# Shaping a minibinder for a PadR family regulator

A proline set between two glycines marks one surface of our target, a transcription regulator PadR N-terminal domain-containing protein from Bacillota.

Target sequence: MSKQATQENEQLTDAMFYILLALLEERYGYVIMKYIEELSDGMMQMGPGTLYTLLKKLTKLQWIQQLTSDSRTKTYLITQEGKRILCQEVKRRERMVEDANKALKKGIV

The starting minibinder has 71 residues: MFRYFNPAGLASFRQFADATDDKDDWQDAVFFLLAFLRDLYRSGGANTPEGRRLARDIEALVRELQRRIAA

Modelled complex:
Amino acid sequence: MSKQATQENEQLTDAMFYILLALLEERYGYVIMKYIEELSDGMMQMGPGTLYTLLKKLTKLQWIQQLTSDSRTKTYLITQEGKRILCQEVKRRERMVEDANKALKKGIV
Amino acid sequence: MFRYFNPAGLASFRQFADATDDKDDWQDAVFFLLAFLRDLYRSGGANTPEGRRLARDIEALVRELQRRIAA
């Protein structure tokens, strides 16, 4: 059984969130950066060093997997555990948005 | 100009490459850098003085990593 406490010590950052989104389909490193910037309308920009560091971390956590398509390109794909983590985070953020909207409605005249 | 990669991004990537001694990590870094170089050339980004310097610096890092892998 996987350990939940280890995952909570490595909180899912916005950067990790967008990497998991990008890897719902098989992609290789540079294209991941391009996809995330386009998906987020420029709000999420990360350098290749940051991206590669996070790809290594997410692979070690087994939330994504490396696939070898040929000797010149390594690709990545989200795992079932990564999908579970992503879905859990989406629900968590939906709740936060709901809470904020209720509070903002009460505070706005 | 270089939305996906700039001198600060290259410096960060060098820090990552220097923090590991795993040949697989160095090979992954080489694949990443070469993919970016292709896009830089295709976009015409290497046709400016800044882009040419960036391309040369990336090529230098690739050569260094390939030397590390071969050792």

Each step mutates the binder and compares the result with the parent sequence, the best design up to that point. All structures and binding effects here are computed, and it would take experiments to confirm them.

## Step 1: F16H and D28M

Binder Phe16, in helix 1, rests against target Tyr52 and Thr53. Binder Asp28, in helix 2, hydrogen-bonds to target Tyr52 and forms a salt bridge with Lys74. What do F16H and D28M do?

Prediction: The pair is predicted to weaken binding, so the parent stays. The model cannot place the variant reliably. Losing aspartate's polar contacts or phenylalanine's packing could be responsible.

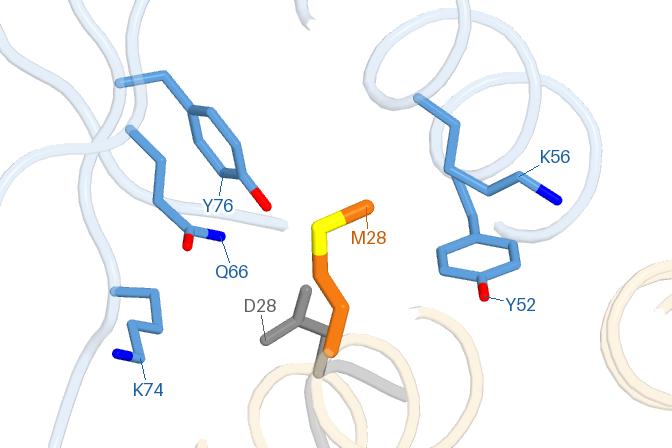
D28M near target Tyr52, Lys56 and Lys74, with the old side chain gray, the new one orange and target residues blue. Dashes in these pictures mark polar contacts in a single prediction; the description keeps to bonds found in a majority of the models.

## Step 2: F13Y and F16L

Binder Phe13 lies against target Pro48, Gly49 and Tyr52, sharing that tyrosine with binder Phe16. What if F13Y adds a hydroxyl while F16L removes a ring?

Prediction: This variant ranks worse, and no dependable arrangement emerges. Either mutation might disturb the packing around target Tyr52.

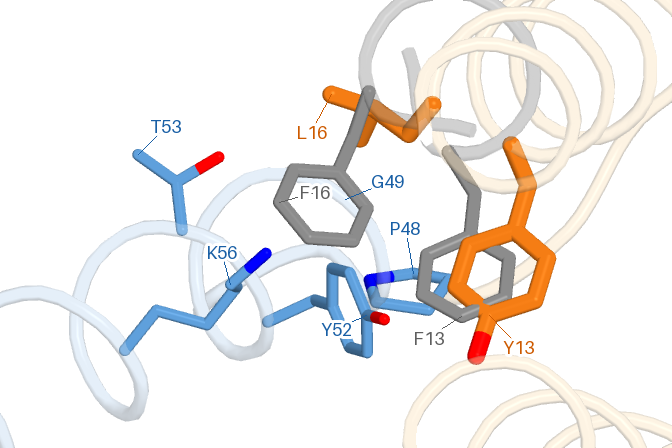
F13Y and F16L beside target Pro48, Gly49, Tyr52 and Thr53.

## Step 3: D24T and D28N

Binder Asp24 only grazes target Tyr52, whereas binder Asp28 engages both Tyr52 and Lys74. Does removing their charges with D24T and D28N matter?

Prediction: Predicted binding is about the same, and the parent is retained. Binder Thr24 has no steady contact, but Asn28 hydrogen-bonds to target Gln66 and Lys74, perhaps compensating for the lost salt bridge.

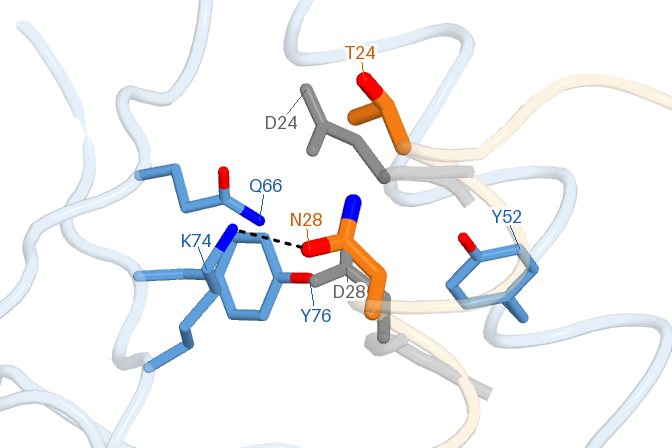
D24T and D28N with target Tyr52, Gln66 and Lys74.

## Step 4: F5W and D28I

Phe5, in the binder's opening loop, touches target Pro48. F5W enlarges it, while D28I replaces the aspartate facing target Tyr52 and Lys74. How does this pair fare?

Prediction: The predicted effect is negative, with no trustworthy pose. Isoleucine's side chain cannot hydrogen-bond as aspartate and asparagine do, though tryptophan's bulk may also contribute.

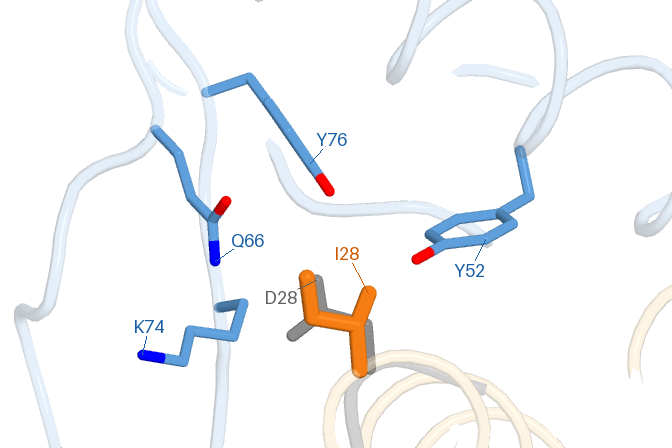
D28I among target Tyr52, Gln66, Lys74 and Tyr76.

## Step 5: S12N and F13L

In binder helix 1, Ser12 brushes target Gly49, and Phe13 covers target Pro48, Gly49 and Tyr52. What happens when S12N lengthens one side chain and F13L shrinks the other?

Prediction: Predicted binding is much stronger, and this becomes the parent sequence. Binder Asn12 nestles against target Gly47 and Gly49, hydrogen-bonding to the backbone of Gly49 and Thr50 and to the Thr50 side chain. Binder Leu13 touches only target Pro48, and binder Asp24 now reaches target Lys74. Glycines leave the backbone accessible to an amide, and leucine may allow a closer approach, but the two contributions cannot be separated.

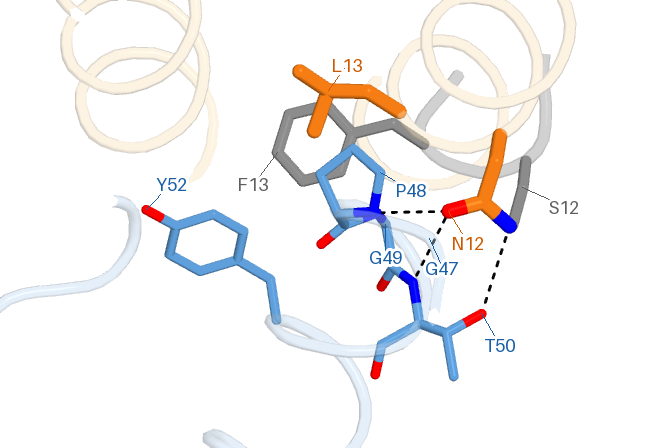
S12N and F13L along target Gly47, Pro48, Gly49 and Thr50.

## Step 6: L13I and D24R

Binder Leu13 sits on target Pro48, and binder Asp24 on target Lys74. L13I moves a branch toward the backbone, and D24R reverses a charge. What follows?

Prediction: The variant ranks far worse and cannot be placed with confidence. Arginine may repel the target lysine, and isoleucine may fit the proline poorly.

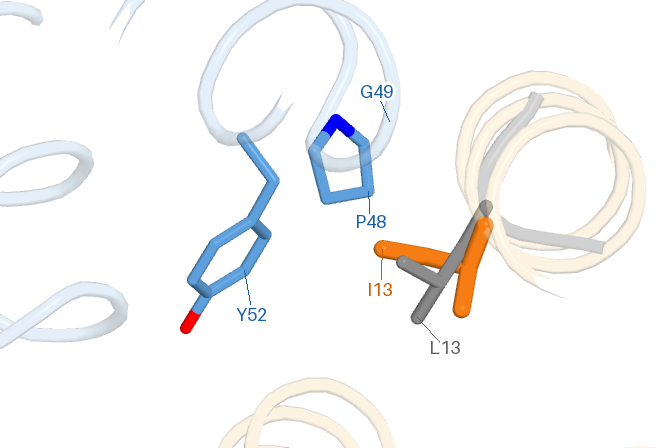
L13I overlaid on the parent's pose, with target Pro48, Gly49 and Tyr52.

## Step 7: Y4T and F31N

Binder Tyr4 lies across target Met33, Lys34 and Glu37, while binder Phe31 meets Thr73 in a target loop. How do the smaller, polar replacements Y4T and F31N perform?

Prediction: They are predicted to strengthen binding, and both are carried forward. Binder Thr4 hydrogen-bonds to target Glu37 and touches Gln45, while binder Asn31 hydrogen-bonds to the target Arg72 backbone. Binder Phe2 settles onto target Tyr30, Met33 and Lys34, possibly using space the old tyrosine vacates.

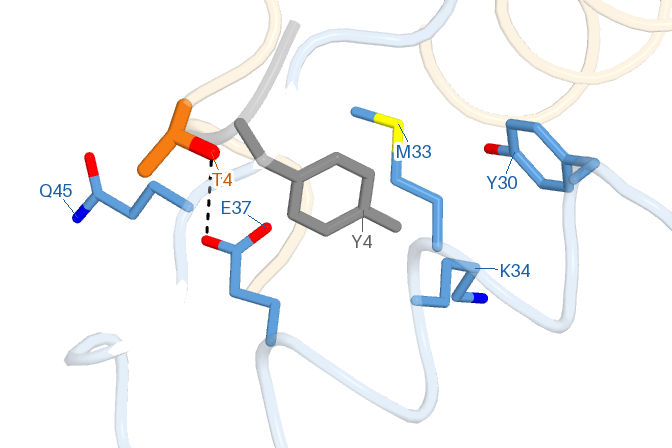
Y4T with target Met33, Lys34, Glu37 and Gln45.

## Step 8: M1Y and F5W

Binder Met1 scarcely reaches target Glu37, and binder Phe5 leans on target Pro48. What comes of enlarging both through M1Y and F5W?

Prediction: Predicted binding is much weaker. The binder shifts, neither new ring holds a contact, and binder Asn12 loses its hydrogen bond to target Gly49. Together with step 4, this suggests tryptophan is too bulky here, although it is never tested alone.

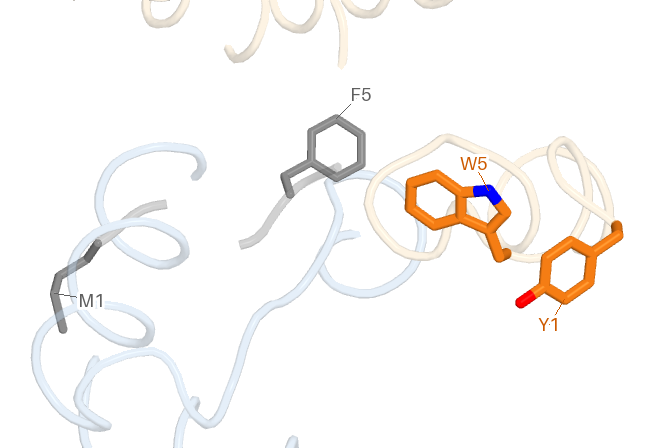
M1Y and F5W, with the parent overlaid on the variant's pose and no target residue near enough to draw.

## Step 9: F16Y and A35N

Binder Phe16 now contacts target Gly49, Tyr52 and Lys56, and binder Ala35 sits against target Tyr30. What if F16Y and A35N add polar groups at both places?

Prediction: By the model, this variant is far less likely to bind. It docks differently, with binder Tyr16 on target Tyr52 and Thr53, and binder Asn35 hydrogen-bonded to the target Arg72 backbone. The parent's arrangement may lack room for the added groups.

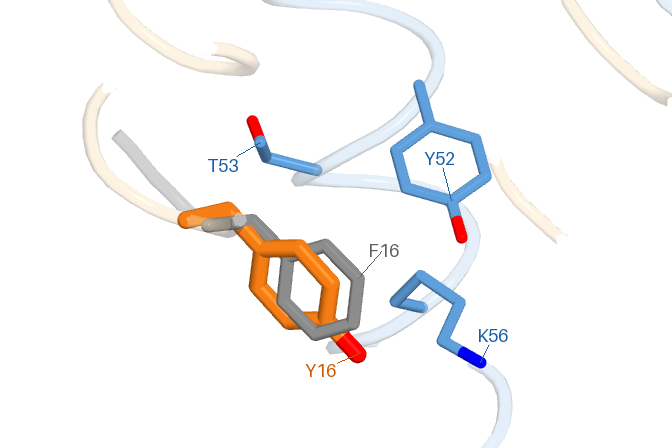
F16Y near target Tyr52, Thr53 and Lys56, with the parent overlaid on the variant's pose.

## Step 10: N12D and D28Y

Binder Asn12 hydrogen-bonds to target Gly49 and Thr50, while binder Asp28 pairs with target Lys74 and touches Tyr52. How does the interface respond to N12D and D28Y?

Prediction: The predicted effect is strongly negative. Binder Asp12 keeps the bond to target Gly49 but loses those to Thr50, plausibly because its side chain cannot donate a hydrogen bond. Binder Tyr28 still touches target Tyr52 and bonds to the Pro48 backbone, but the salt bridge is gone.

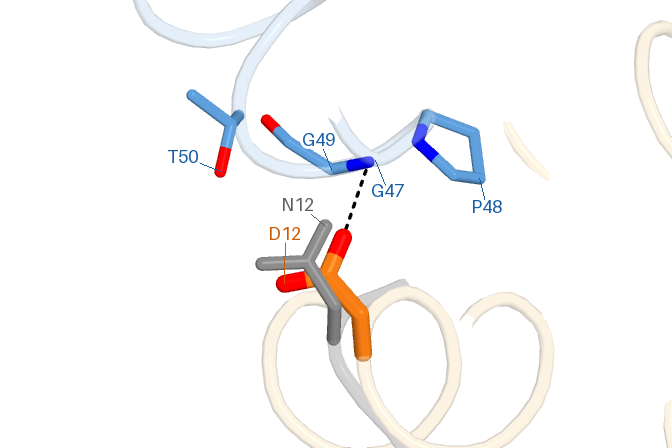
N12D beside target Gly47, Pro48, Gly49 and Thr50.

## Step 11: F16Y and A35S

F16Y again alters the ring facing target Gly49, Tyr52 and Lys56. What happens when its partner is A35S, a smaller change opposite target Tyr30?

Prediction: This pair ranks far worse than the parent. Binder Tyr16 retains target Tyr52 and Lys56, and binder Ser35 skims target Lys74, but the pose moves and binder Phe2 loses its packing. Suspicion falls on the tyrosine hydroxyl, though both F16Y variants also replace binder Ala35.

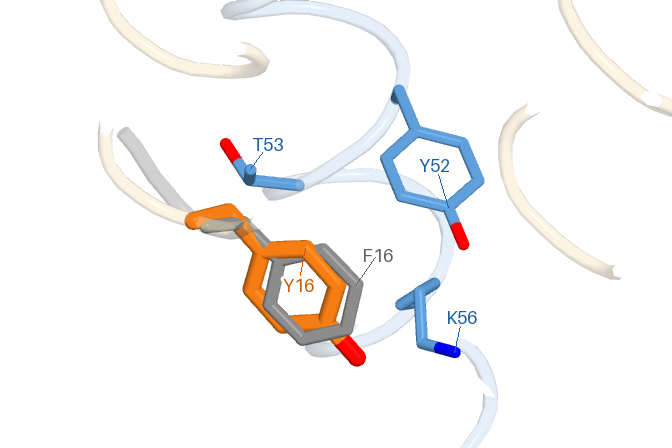
F16Y with target Tyr52, Thr53 and Lys56, the parent superimposed on the variant's pose.

## Step 12: F2L and L13R

Binder Phe2 covers target Tyr30, Met33 and Lys34, and binder Leu13 meets target Pro48. What results when F2L removes a ring and L13R introduces a charge?

Prediction: The mutations are predicted to weaken binding greatly. The binder adopts another pose, where neither new residue makes steady contact. Leucine may cover the ring's patch poorly, and proline offers arginine no opposite charge.

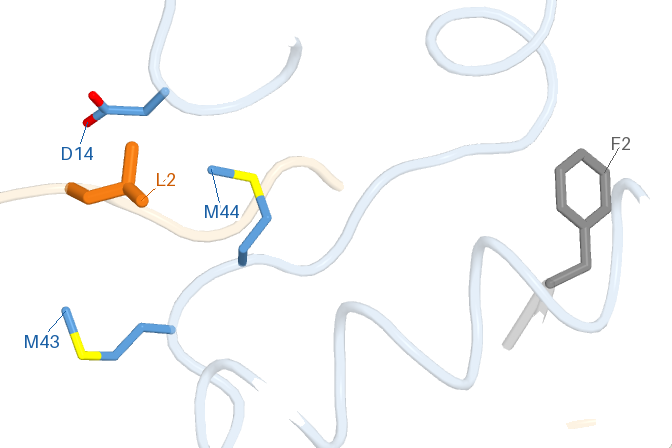
F2L with target Asp14, Met43 and Met44, the parent superimposed on the variant's pose.

## Step 13: F2Y and L13W

Suppose the same side chains grow aromatic bulk instead. How do F2Y, facing target Tyr30, Met33 and Lys34, and L13W, facing target Pro48, compare with the parent?

Prediction: Predicted binding is far weaker. Crowding is possible, but without a reliable pose there are no contacts to explain the result.

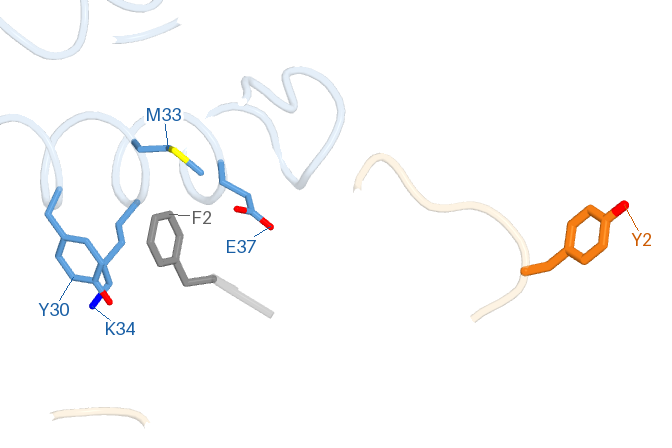
F2Y overlaid on the parent's pose, with target Tyr30, Met33 and Lys34.

## Step 14: M1Q and L13F

M1Q replaces a residue in marginal contact with target Glu37, while L13F restores the starting phenylalanine at target Pro48. Where does this variant rank?

Prediction: It ranks far worse, and its placement is uncertain. Because binder Met1 touches so little, losing Leu13 is the likelier cause.

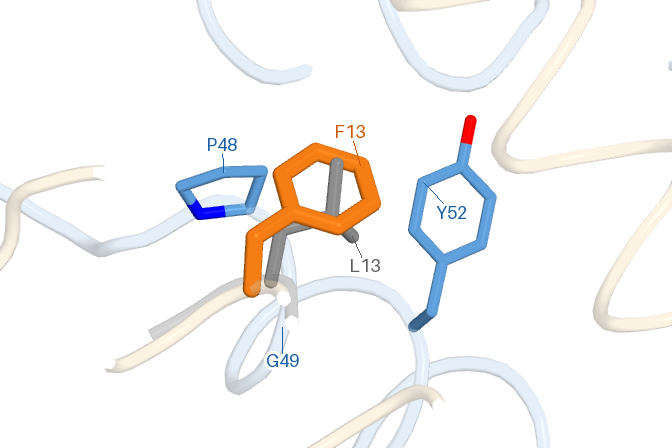
L13F overlaid on the parent's pose, with target Pro48, Gly49 and Tyr52.

## Step 15: N12H and L13N

Binder Asn12 bonds to target Gly49 and Thr50, next to binder Leu13 on target Pro48. What if N12H introduces a ring and L13N a polar amide?

Prediction: The model makes binding far less likely and settles on no clear arrangement. Histidine may miss the hydrogen-bond geometry, while asparagine probably suits the nonpolar proline less than leucine does.

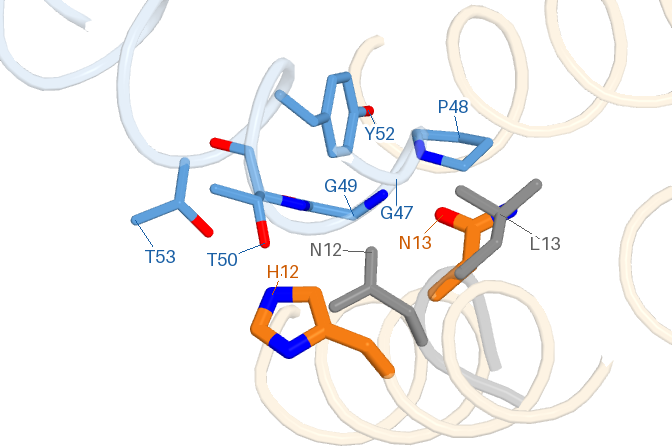
N12H and L13N near target Gly47, Pro48, Gly49 and Thr50.

## Step 16: T4R and F16L

Binder Thr4 hydrogen-bonds to target Glu37, and binder Phe16 spans target Gly49, Tyr52 and Lys56. T4R offers the glutamate a positive charge, and F16L trims the side chain. What is the net effect?

Prediction: The predicted effect is sharply negative. No credible pose supports a new salt bridge. As in step 2, leucine may be unable to replace the ring's broad surface.

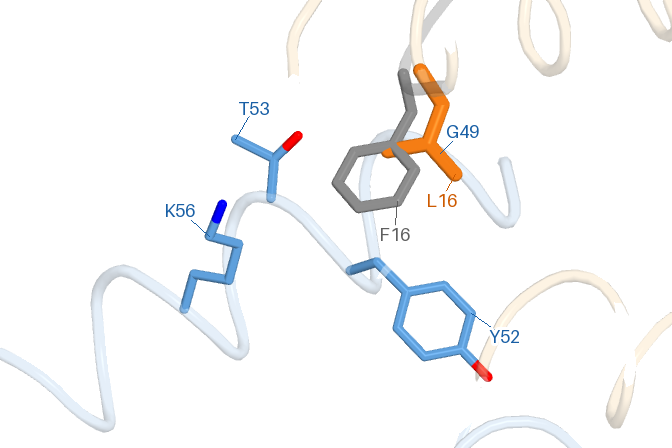
F16L overlaid on the parent's pose, with target Gly49, Tyr52 and Lys56.

## Step 17: N12G and L13F

N12G removes the side chain bonded to target Gly49 and Thr50, while L13F enlarges its neighbor on target Pro48. How does this redistribution of bulk fare?

Prediction: It is predicted to weaken binding substantially, leaving the pose unresolved. Glycine cannot reproduce asparagine's side-chain bonds and may loosen the helix, while step 14 also casts doubt on phenylalanine.

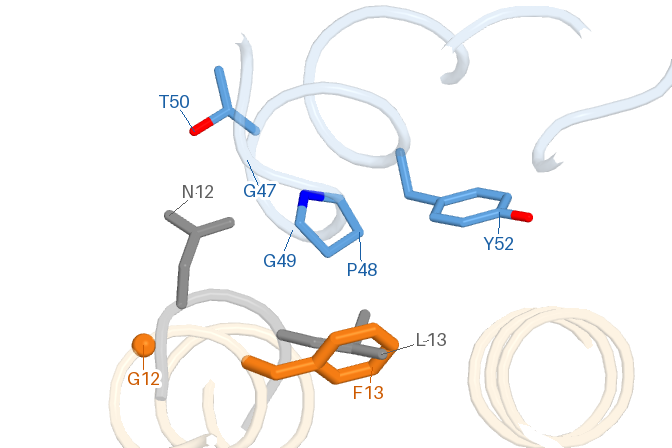
N12G and L13F overlaid on the parent's pose, with target Gly47, Pro48, Gly49 and Thr50.

## Step 18: L13R and D24E

Binder Leu13 and Asp24 touch target Pro48 and Lys74, respectively. What happens when L13R adds a charge and D24E lengthens the acid?

Prediction: The variant ranks much worse. It sits differently on the target, with neither new residue holding a contact. Arginine is the main suspect, since it also accompanies a changed pose in step 12.

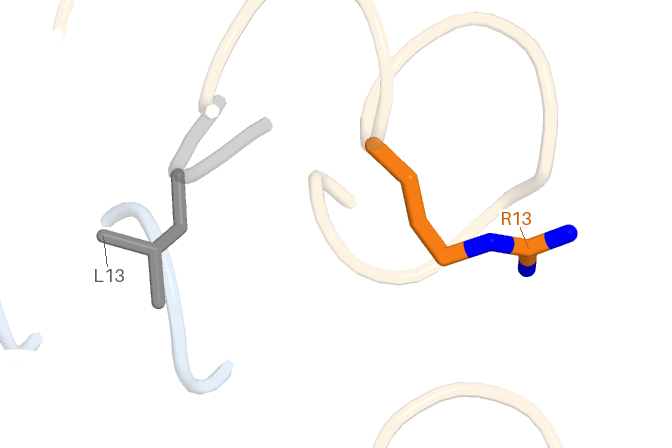
L13R, with the parent overlaid on the variant's pose and no target residue close enough to show.

## Step 19: F5M and I58S

Binder Phe5 rests on target Pro48, while Ile58, in binder helix 3, has no steady target contact. What do F5M and I58S bring?

Prediction: Predicted binding is stronger, and both mutations are kept. Binder Met5 still touches target Pro48, and binder Ser58 makes no lasting contact. Flexible methionine might fit more comfortably, but the contacts do not explain the gain or show which mutation supplies it.

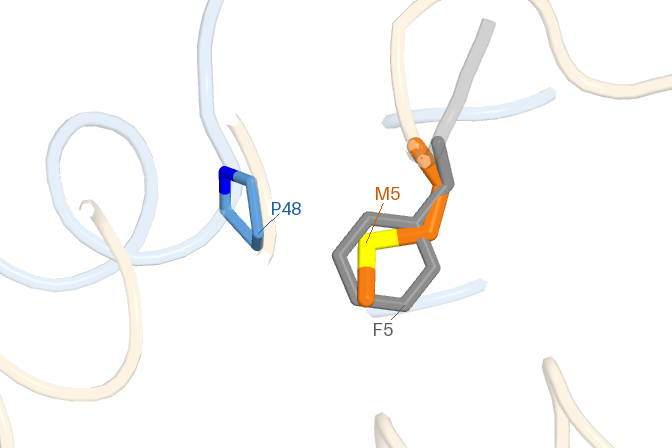
F5M beside target Pro48.

## What this target wants from a binder

The best design overall carries Y4T, F5M, S12N, F13L, F31N and I58S. It ranks far better than the start, and its interface is predicted with confidence.

Final sequence: MFRTMNPAGLANLRQFADATDDKDDWQDAVNFLLAFLRDLYRSGGANTPEGRRLARDSEALVRELQRRIAA

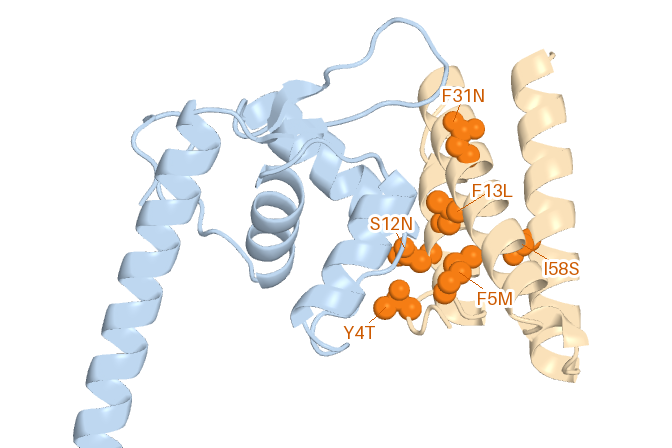
The final complex, with the target pale blue, the binder pale orange and side chains that differ from the start as orange spheres.

Because the mutations come in pairs, preferences at single positions are inferences. Around target Pro48, the predictions favor asparagine at binder position 12 to hydrogen-bond with target Gly49 and Thr50, and moderately sized nonpolar side chains, binder Leu13 and Met5, against the proline itself.

They also favor phenylalanine at binder position 16 and a small polar residue at 28, either aspartate or asparagine, near target Tyr52 and Lys74. Binder Thr4 and Asn31 add hydrogen bonds to target Glu37 and the Arg72 backbone. Binder Phe32, Ala35, Phe36 and Asp39 gather around target Tyr30, while binder Arg3, Asp25 and Asp39 form salt bridges with target Glu37, Lys56 and Lys34, respectively. Within these last two groups, only Ala35 is ever varied.

The predictions argue against aromatic, polar or beta-branched replacements for binder Leu13, tryptophan at position 5, and large hydrophobic residues at 28. They also favor leaving binder Phe2, Asn12, Phe16 and Ala35 in place, since every variant that replaces one of them ranks worse.